# Nanobody variants against the protein O67189

The target is the protein with UniProt accession O67189.

Target sequence: METTIFQFQKTFFTKPPKERVFVLHGEEQYLIRTFLSKLKEKYGENYTVLWGDEISEEEFYTALSETSIFGGSKEKAVVIYNFGDFLKKLGRKKKEKERLIKVLRNVKSNYVFIVYDAKLQKQELSSEPLKSVASFGGIVVANRLSKERIKQLVLKKFKEKGINVENDALEYLLQLTGYNLMELKLEVEKLIDYASEKKILTLDEVKRVAFSVSENVNVFEFVDLLLLKDYEKALKVLDSLISFGIHPLQIMKILSSYALKLYTLKRLEEKGEDLNKAMESVGIKNNFLKMKFKSYLKANSKEDLKNLILSLQRIDAFSKLYFQDTVQLLRDFLTSRLEREVVKNTSHGG

Starting nanobody, numbered sequentially along the chain: QLQLVETGGGLVKPGGSLRLSCVVSGFTFSSYEMAWVRQAPGKELEWVSDITHSGEYTYYADSVKGRFTISTDNAKNTLYLQMSSLKPEDTAVYYCARDTFWSGSPFDYWGQGTQVTVSS

Computed backbone of the complex, before any changes:
């Protein structure tokens, strides 16, 4: 069967469906995330996450199995991310797909949610195993909310806090975020904090505060792409940061801080230190940041990081001593790195 | 323990009026935003109206704007929907719901619904 996320949420939490396996997909990822948040609240310790790129076939099937007929076992909610990566591990073998479909069809005591981070095309939904899931389970789509509805939701949130937002300020905020609800939630909360005593938001204030508040989020995206060597996307994000008026020195400070931390971590690894403890010694204590820094360490050699640090020092010196545009120097650096990738790919024919 | 109970539905002729009520218990009514959502036969859920927790600001779907009025009585923990100039297209089950769009899921609790039928 096929349904919408709002209808599914209403039905699922009031009268449990007989179906046990669901695919969640759609353009409005905020709605999927809020559904999963409520699911996690309901199931508590019985809420289980599987990462399709990390688990084995046996681990996957074990997690879906019923474990006990006796002993008060409660139904579980099993959430599967990166299911496409799991399917790649199975390959194109017909028997492996048939086994997967059989296991999914025979889920009896648990709920299984296969979560996609985008809207699936009709061709994808018509392919196995999803075609079979549509038959014995359900397909749940989170369609994008209208721009008019998003505007009403944002305005209502400000009004809930007694804050008057000028219409041009509201329109600017919506355009700035591209009507993205996950970004809007963050920006609206920051603006409410800003206006908590004044109770009014003008266009000039939104331009100043949203601009200031969003600077660090966007800079970290740039740093992430650069450190993972996605120079083409990094150039696009750099252009966006500059169009938002983010100061180039802030970009340089954050990037230099990350490069220095990574270089230190490389040195500590060479001395045989535990990576987790080493990360804490340089101020990286958050688990999400630890995962990101592990990715950066994997993508960059010690020599890569040394060369990056030297390049950043050179960019800083040139902007100060020769009055050159820091943004253009960063662009030239990224363009040079991207061009080296192209030359390397075309001349390495051997 | 949390309950939302709708009443006031029924059969009404086109152009007529109805007032729906939703009595709330199990949470501090004045701390939450409330909404009316309807479902016509064979259709998806349609948001109709919502109101801020203060009762001061109201919002309406284009299809009901100017004909429907949402209000609250905090002393009675009651949400109202005054419907006028009713059309056959307004025939639906009407639900009251607690609006937690920004702090949780979009509507975290629902009433049982009350049937409104607009027919000659």
């Amino acid at each position: 069967m096929e349904t919408t996320i709002f209808q599914f949420q209403k039905t699922f939490f009031t009268k449990p469906p007989k179906e046990r396996v669901f695919v969640l997909h759609g353009e409005e990822q905020y709605l999927i995330r809020t559904f999963l948040s409520k699911l996690k609240e309901k199931y508590g310790e019985n809420y289980t996450v599987l990462w399709g790129d990390e688990i084995s076939e046996e681990e996957f099937y074990t997690a879906l199995s019923e474990t006990s007929i006796f002993g008060g076992s409660k139904e579980k909610a099993v959430v599967i991310y990166n299911f496409g990566d799991f399917l790649k591990k199975l390959g194109r073998k017909k028997k492996e797909k048939e086994r997967l479909i059989k296991v999914l069809r025979n889920v009896k005591s648990n709920y299984v949610f296969i979560v996609y981070d985008a809207k699936l095309q009709k061709q994808e939904l018509s392919s196995e195993p999803l075609k079979s899931v549509a038959s014995f389970g359900g397909i749940v789509v989170a369609n994008r909310l209208s721009k008019e509805r998003i505007k009403q939701l944002v305005l209502k949130k400000f009004k809930e806090k007694g804050i008057n937002v000028e219409n041009d300020a509201l329109e600017y905020l919506l355009q700035l975020t591209g009507y993205n609800l996950m970004e809007l939630k963050l920006e609206v909360e920051k603006l409410i904090d800003y206006a908590s005593e004044k109770k009014i938001l003008t266009l000039d204030e939104v331009k100043r505060v949203a601009f200031s508040v969003s600077e660090n989020v966007n800079v970290f995206e740039f740093v992430d792409l650069l450190l993972l060597k996605d120079y083409e996307k990094a150039l696009k994000v750099l252009d966006s940061l500059i169009s938002f008026g983010i100061h180039p020195l802030q970009i340089m400070k954050i990037l230099s801080s990350y490069a220095l931390k990574l270089y230190t971590l490389k040195r500590l690894e060479e001395k045989g230190e535990d990576l987790n403890k080493a990360m804490e010694s340089v101020g990286i204590k958050n688990n999400f940041l630890k995962m990101k820094f592990k990715s950066y360490l994997k993508a960059n050699s010690k020599e890569d990081l040394k060369n990056l640090i030297l390049s950043l020092q050179r960019i800083d010196a040139f902007s100060k001593l020769y009055f050159q545009d820091t943004v253009q120097l960063l662009r030239d650096f990224l363009t040079s790195r991207l061009e080296r990738e192209v030359v390397k790919n075309t001349s390495h024919g051997g | 323990q949390l309950q939302l109970v709708e009443t006031g539905g029924g059969l009404v002729k086109p152009g007529g009026s109805l007032r729906l009520s939703c009595v709330v218990s199990g949470f501090t009514f004045s701390s939450y935003e409330m909404a009316w959502v309807r479902q016509a036969p064979g259709k998806e859920l349609e948001w109709v109206s919502d109101i801020t927790h203060s009762g001061e600001y109201t919002y309406y779907a284009d299809s009901v704007k100017g004909r429907f009025t949402i209000s609250t009585d905090n002393a009675k923990n009651t949400l109202y929907l005054q419907m006028s100039s009713l059309k056959p297209e307004d025939t639906a089950v009407y639900y009251c719901a607690r609006d937690t769009f920004w702090s949780g899921s979009p509507f975290d609790y629902w009433g049982q619904g009350t049937q409104v039928t607009v027919s000659s």

All structures and binding effects described here are predicted by computation, and none has been measured.

## 1. Thr52Lys

With Thr52Lys in CDR2, the design ranks worse than the starting nanobody, which remains the template for further mutation. The original threonine only grazes target Lys156, and the lysine variant cannot be placed reliably on the target. A long, positive side chain beside Lys156 may be repelled, although there are no dependable new contacts to support this inference.

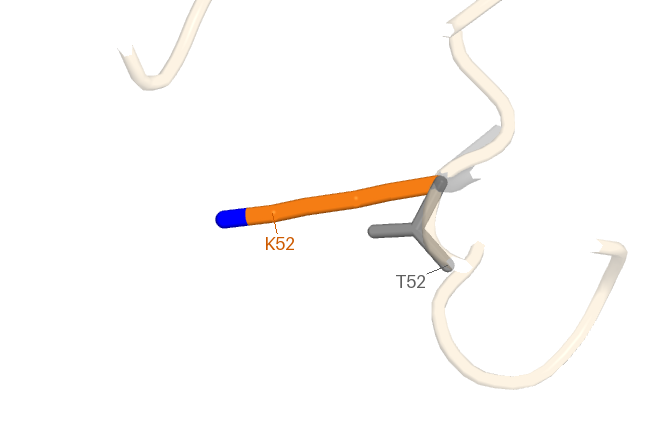
Thr52Lys, with the old binder overlaid on the new pose, the old side chain in gray and the new one in orange; target residues, blue in close-ups, are too distant to be drawn here. The close-ups each come from a single predicted structure, whose polar contacts are dashed; only those that persist from model to model count as bonds in the text.

## 2. Glu33Trp

The CDR1 mutation Glu33Trp leaves computed binding about the same. In the template, Glu33 forms a salt bridge with target Lys156 and also lies against the like-charged target Glu160. The tryptophan variant adopts a different pose, in which the new ring meets target Phe318. The similar ranking therefore does not show that tryptophan can replace glutamate at the original site. The template keeps Glu33.

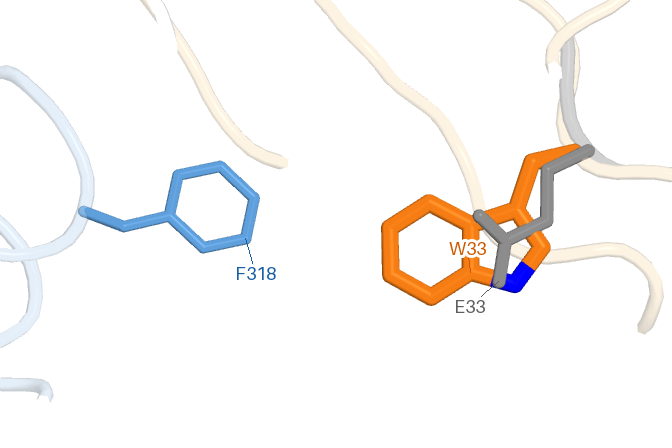
Glu33Trp and target Phe318, with the old binder overlaid on the new pose.

## 3. Ser105Thr

The design carrying Ser105Thr in CDR3 is predicted to bind better. Serine's hydrogen bond to target Gln9 gives way to threonine packing against target Gln9, Thr34 and Lys38, which suggests that the added methyl group fills space along these helices. Elsewhere, binder His53 gains a hydrogen bond to target Glu160, while binder Trp47 loses contact with target Gln152. This design becomes the template.

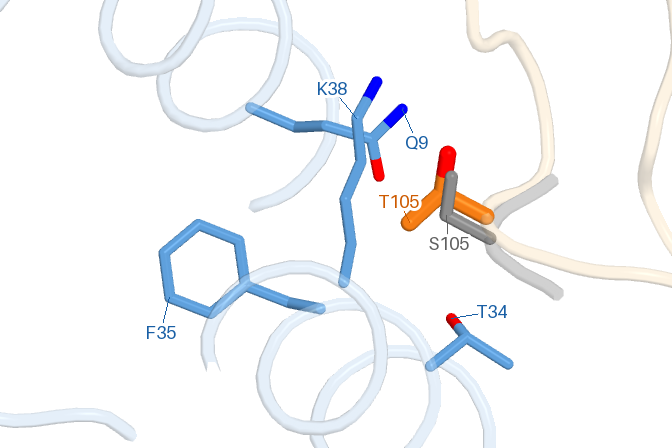
Ser105Thr with target Gln9, Thr34, Phe35 and Lys38.

## 4. Phe107Tyr

Phe107Tyr, also in CDR3, ranks about level with the template. Either ring rests against target Phe6, and the backbone hydrogen bond to target Gln9 persists. The new hydroxyl bonds to target Arg149, and the binder framework gains contacts with target Asn143 and Gln152, but binder His53 lets go of target Glu160. These changes may offset one another, and the mutation is not carried forward.

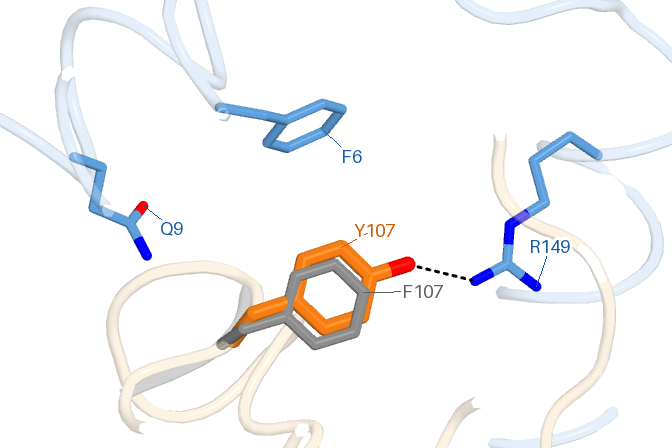
Phe107Tyr with target Phe6, Gln9 and Arg149.

## 5. Asp50Glu

Computed binding is essentially unchanged by Asp50Glu in CDR2. Both acids form salt bridges with target Arg149 and Lys156, whose flexible side chains can probably accommodate either length. The binder framework gains contacts with target Gln152, but binder Asp62 approaches the like-charged target Glu148. Binder His53 and Thr105 also lose their respective contacts with target Glu160 and Gln9. Asp50 is retained.

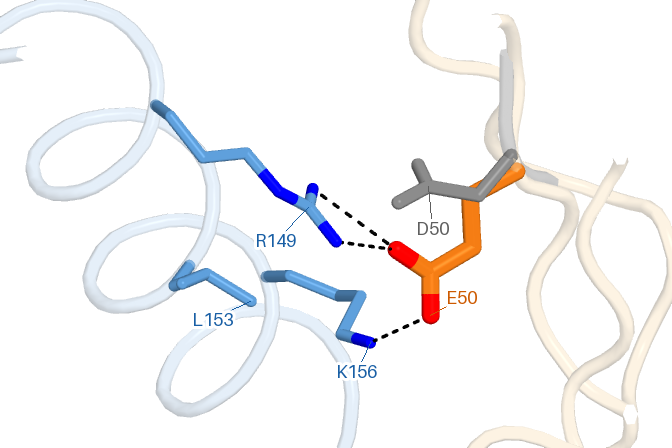
Asp50Glu with target Arg149, Leu153 and Lys156.

## 6. Ser103Phe

Ser103Phe in CDR3 is predicted to bind worse than the template. The serine has no persistent partner on the target, and the phenylalanine merely brushes target Lys157. Among other shifts, binder Trp102 loses its packing against target Leu181, and binder His53 separates from target Glu160. A bulky, nonpolar ring seems to gain little beside the lysine while disturbing its neighbor in the loop. The mutation is dropped.

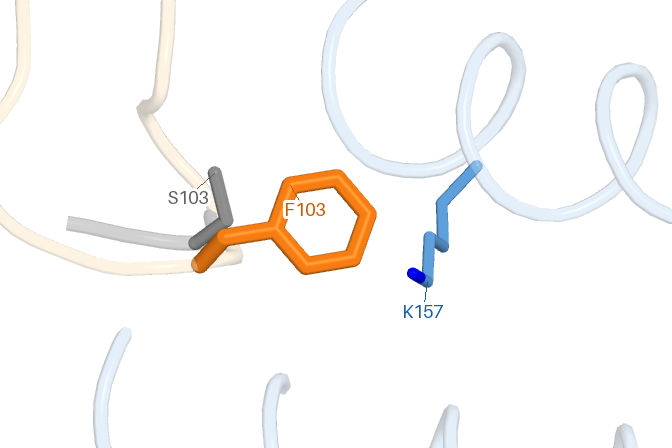
Ser103Phe with target Lys157.

## 7. Ser103Asp

With Ser103Asp at the same CDR3 position, computed binding goes up. Aspartate forms a salt bridge with target Lys157 where serine makes no lasting contact, and binder Pro106 gains packing against target Thr34. Taken with the phenylalanine result, this suggests that the position benefits from a compact side chain whose charge complements the lysine. Ser103Asp joins Ser105Thr in the template.

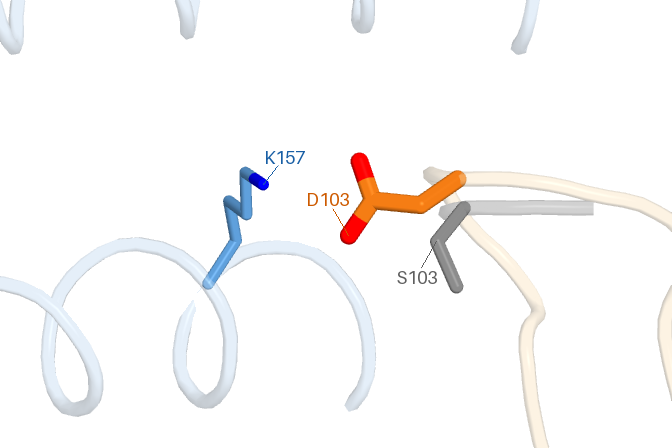
Ser103Asp with target Lys157.

## 8. His53Gln

The His53Gln design, mutated in CDR2, ranks about the same as the template. His53 makes only marginal contact with target Glu160 in this template, whereas glutamine lies against it and forms hydrogen bonds through both side chain and backbone. Binder Thr52 and Thr105 gain hydrogen bonds too, while binder Leu45 loses contact with target Phe6. The new bonds may do little more than replace those that the same groups would make with water. The template is unchanged.

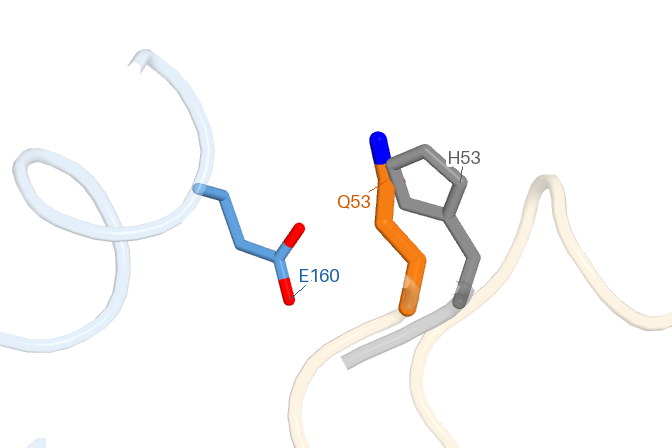
His53Gln with target Glu160.

## 9. Glu33Met

Computed binding goes down sharply with Glu33Met in CDR1. Methionine is similar in length to glutamate but cannot form its salt bridge with target Lys156, and the variant has no reliable placement on the target. Neither nonpolar replacement at this position preserves the original pose with confidence. The acid thus appears to help hold the nanobody at this site, despite its closeness to target Glu160, and it stays in the template.

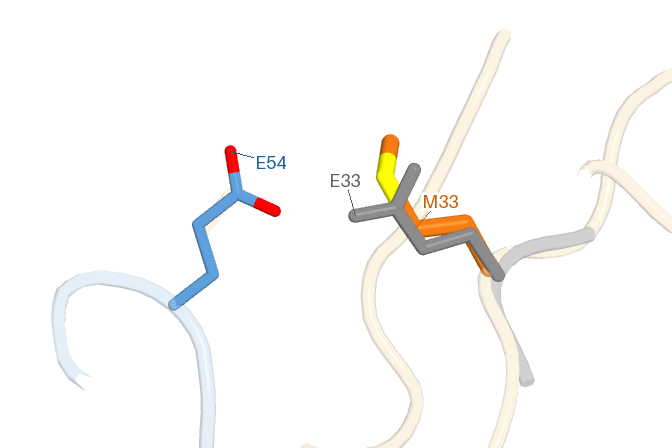
Glu33Met and target Glu54, with the old binder overlaid on the new pose.

## 10. Gly104Tyr

Gly104Tyr in CDR3 ranks far worse and is not kept. The glycine sits at the edge of contact with target Thr34, while the position of the tyrosine variant on the target is too uncertain for its contacts to be interpreted. There may be no room for a large ring here, or the loop may need a backbone conformation that glycine adopts more easily.

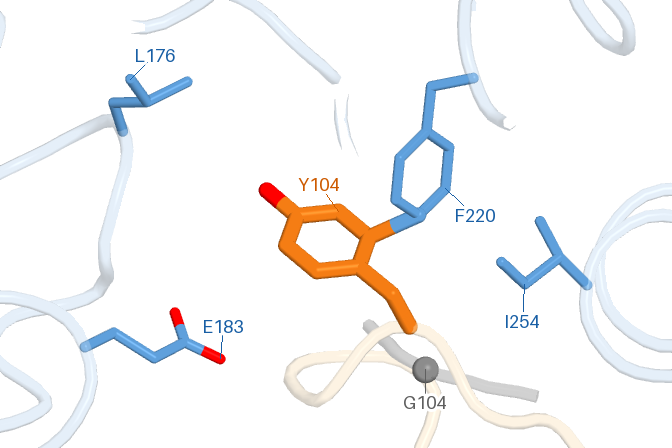
Gly104Tyr and target Leu176, Glu183, Phe220 and Ile254, with the old binder overlaid on the new pose.

## 11. His53Arg

With His53Arg in CDR2, the nanobody is predicted to bind far better. In place of histidine's glancing contact, arginine lies along target Glu160, forms a salt bridge with it and adds a backbone hydrogen bond. Binder Thr105 gains a hydrogen bond to the backbone of target Thr34, while binder Glu33 loses packing against target Lys156 but keeps the salt bridge.

Glutamine at position 53 provides similar packing and backbone bonding without improving the ranking, so the positive charge is the likely source of the gain. It apparently outweighs any repulsion from nearby target Lys161. His53Arg is added to the template.

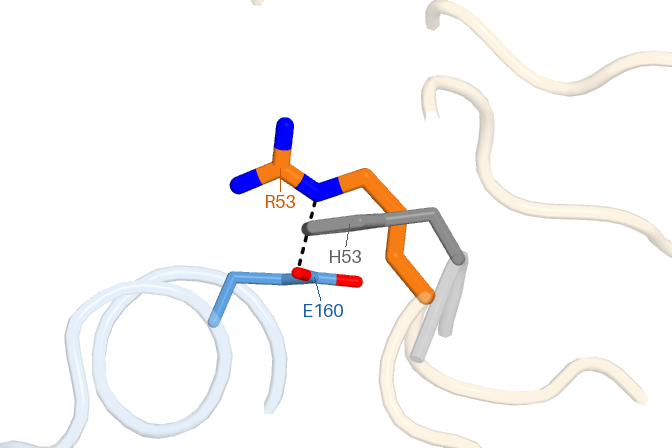
His53Arg with target Glu160.

## 12. Tyr59Thr

The CDR2 mutation Tyr59Thr lowers computed binding. Tyrosine spans target Gln152 and Lys156, a helical turn apart, whereas the shorter threonine reaches only Gln152. Binder Tyr57 and Glu33 pick up packing around target Lys156, but binder Arg53 and Thr105 each lose part of their contact with the target. The rearrangement apparently fails to make up for the broad aromatic surface, and Tyr59 is retained.

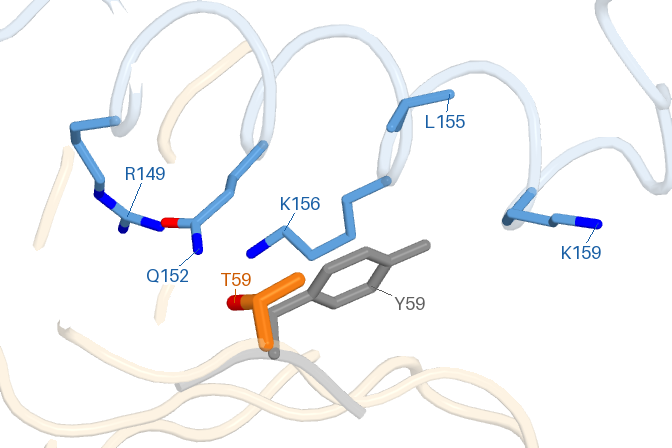
Tyr59Thr with target Arg149, Gln152, Leu155, Lys156 and Lys159.

## 13. Arg53Asn

Arg53Asn in CDR2 ranks far worse than the template. The short, neutral asparagine makes no sustained contact with the target, so the salt bridge, packing and backbone hydrogen bond with target Glu160 all disappear. Binder Tyr59 and Tyr60 also lose their contacts with target Gln152. The result fits the inference that this position benefits from both reach and positive charge. Arg53 remains in the template.

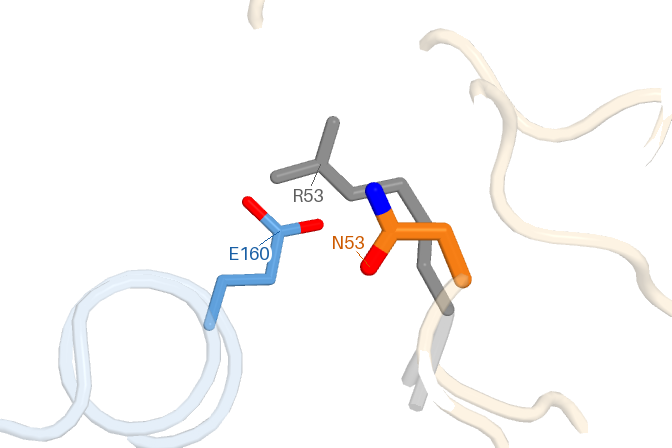
Arg53Asn with target Glu160.

## 14. Asp108Glu

The design with Asp108Glu in CDR3 is predicted to bind far worse. Asp108 forms a hydrogen bond to target Lys38 through its backbone, whereas glutamate leaves only a faint contact. Binder Thr105 now bonds to that lysine, but loses its packing against target Gln9 and its bond to the backbone of target Thr34. Binder Leu45 also parts from target Phe6. Because the charge is unchanged, the extra length may alter how the loop sits, although the contacts do not fully explain so large an effect. The mutation is not adopted.

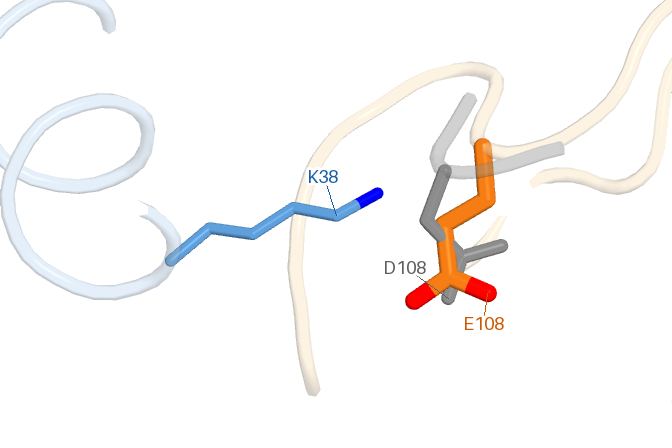
Asp108Glu with target Lys38.

## Final design and target preferences

The best design overall is His53Arg/Ser103Asp/Ser105Thr, from design 11. It ranks far better than the starting nanobody, and its interface is predicted with confidence.

Final sequence: QLQLVETGGGLVKPGGSLRLSCVVSGFTFSSYEMAWVRQAPGKELEWVSDITRSGEYTYYADSVKGRFTISTDNAKNTLYLQMSSLKPEDTAVYYCARDTFWDGTPFDYWGQGTQVTVSS

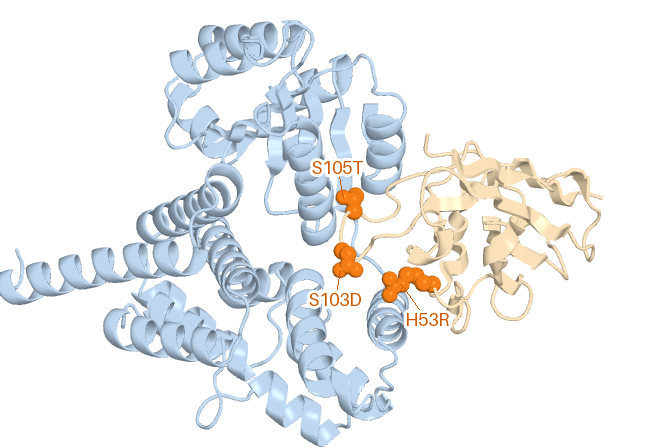
The whole final complex, with the target in pale blue, the binder in pale orange and the His53Arg/Ser103Asp/Ser105Thr side chains as orange spheres.

The predictions favor a binder that complements the charges along the target helix bearing Arg149, Lys156, Lys157 and Glu160. Binder Glu33, Asp50 and Asp99 gather around target Lys156, and position 50, where either acid serves, also reaches target Arg149. Aspartate is favored at binder position 103, opposite target Lys157, and arginine at position 53, opposite target Glu160.

Aromatic side chains supply much of the modelled packing. Binder Tyr59 is preferred over threonine, and phenylalanine and tyrosine serve about equally at position 107. Binder Phe101 and Trp102 cover a largely hydrophobic patch that includes target Tyr30, Leu153 and Leu181, while framework residues such as Leu45, Trp47 and Trp110 extend the interface. These residues, like binder Asp99, are not varied, so their roles rest on modelled contacts alone. Near target Thr34 and Lys38, the predictions favor compact binder residues: glycine at 104, threonine at 105 and aspartate at 108.

The predictions weigh against lysine at binder position 52, a short neutral side chain at 53, aromatic bulk at 103 or 104, and a longer acid at 108. Nonpolar replacements for binder Glu33 put the pose at risk. Added hydrogen bonds alone need not raise computed binding, which gains most clearly from well-placed opposite charges and a close fit of CDR3.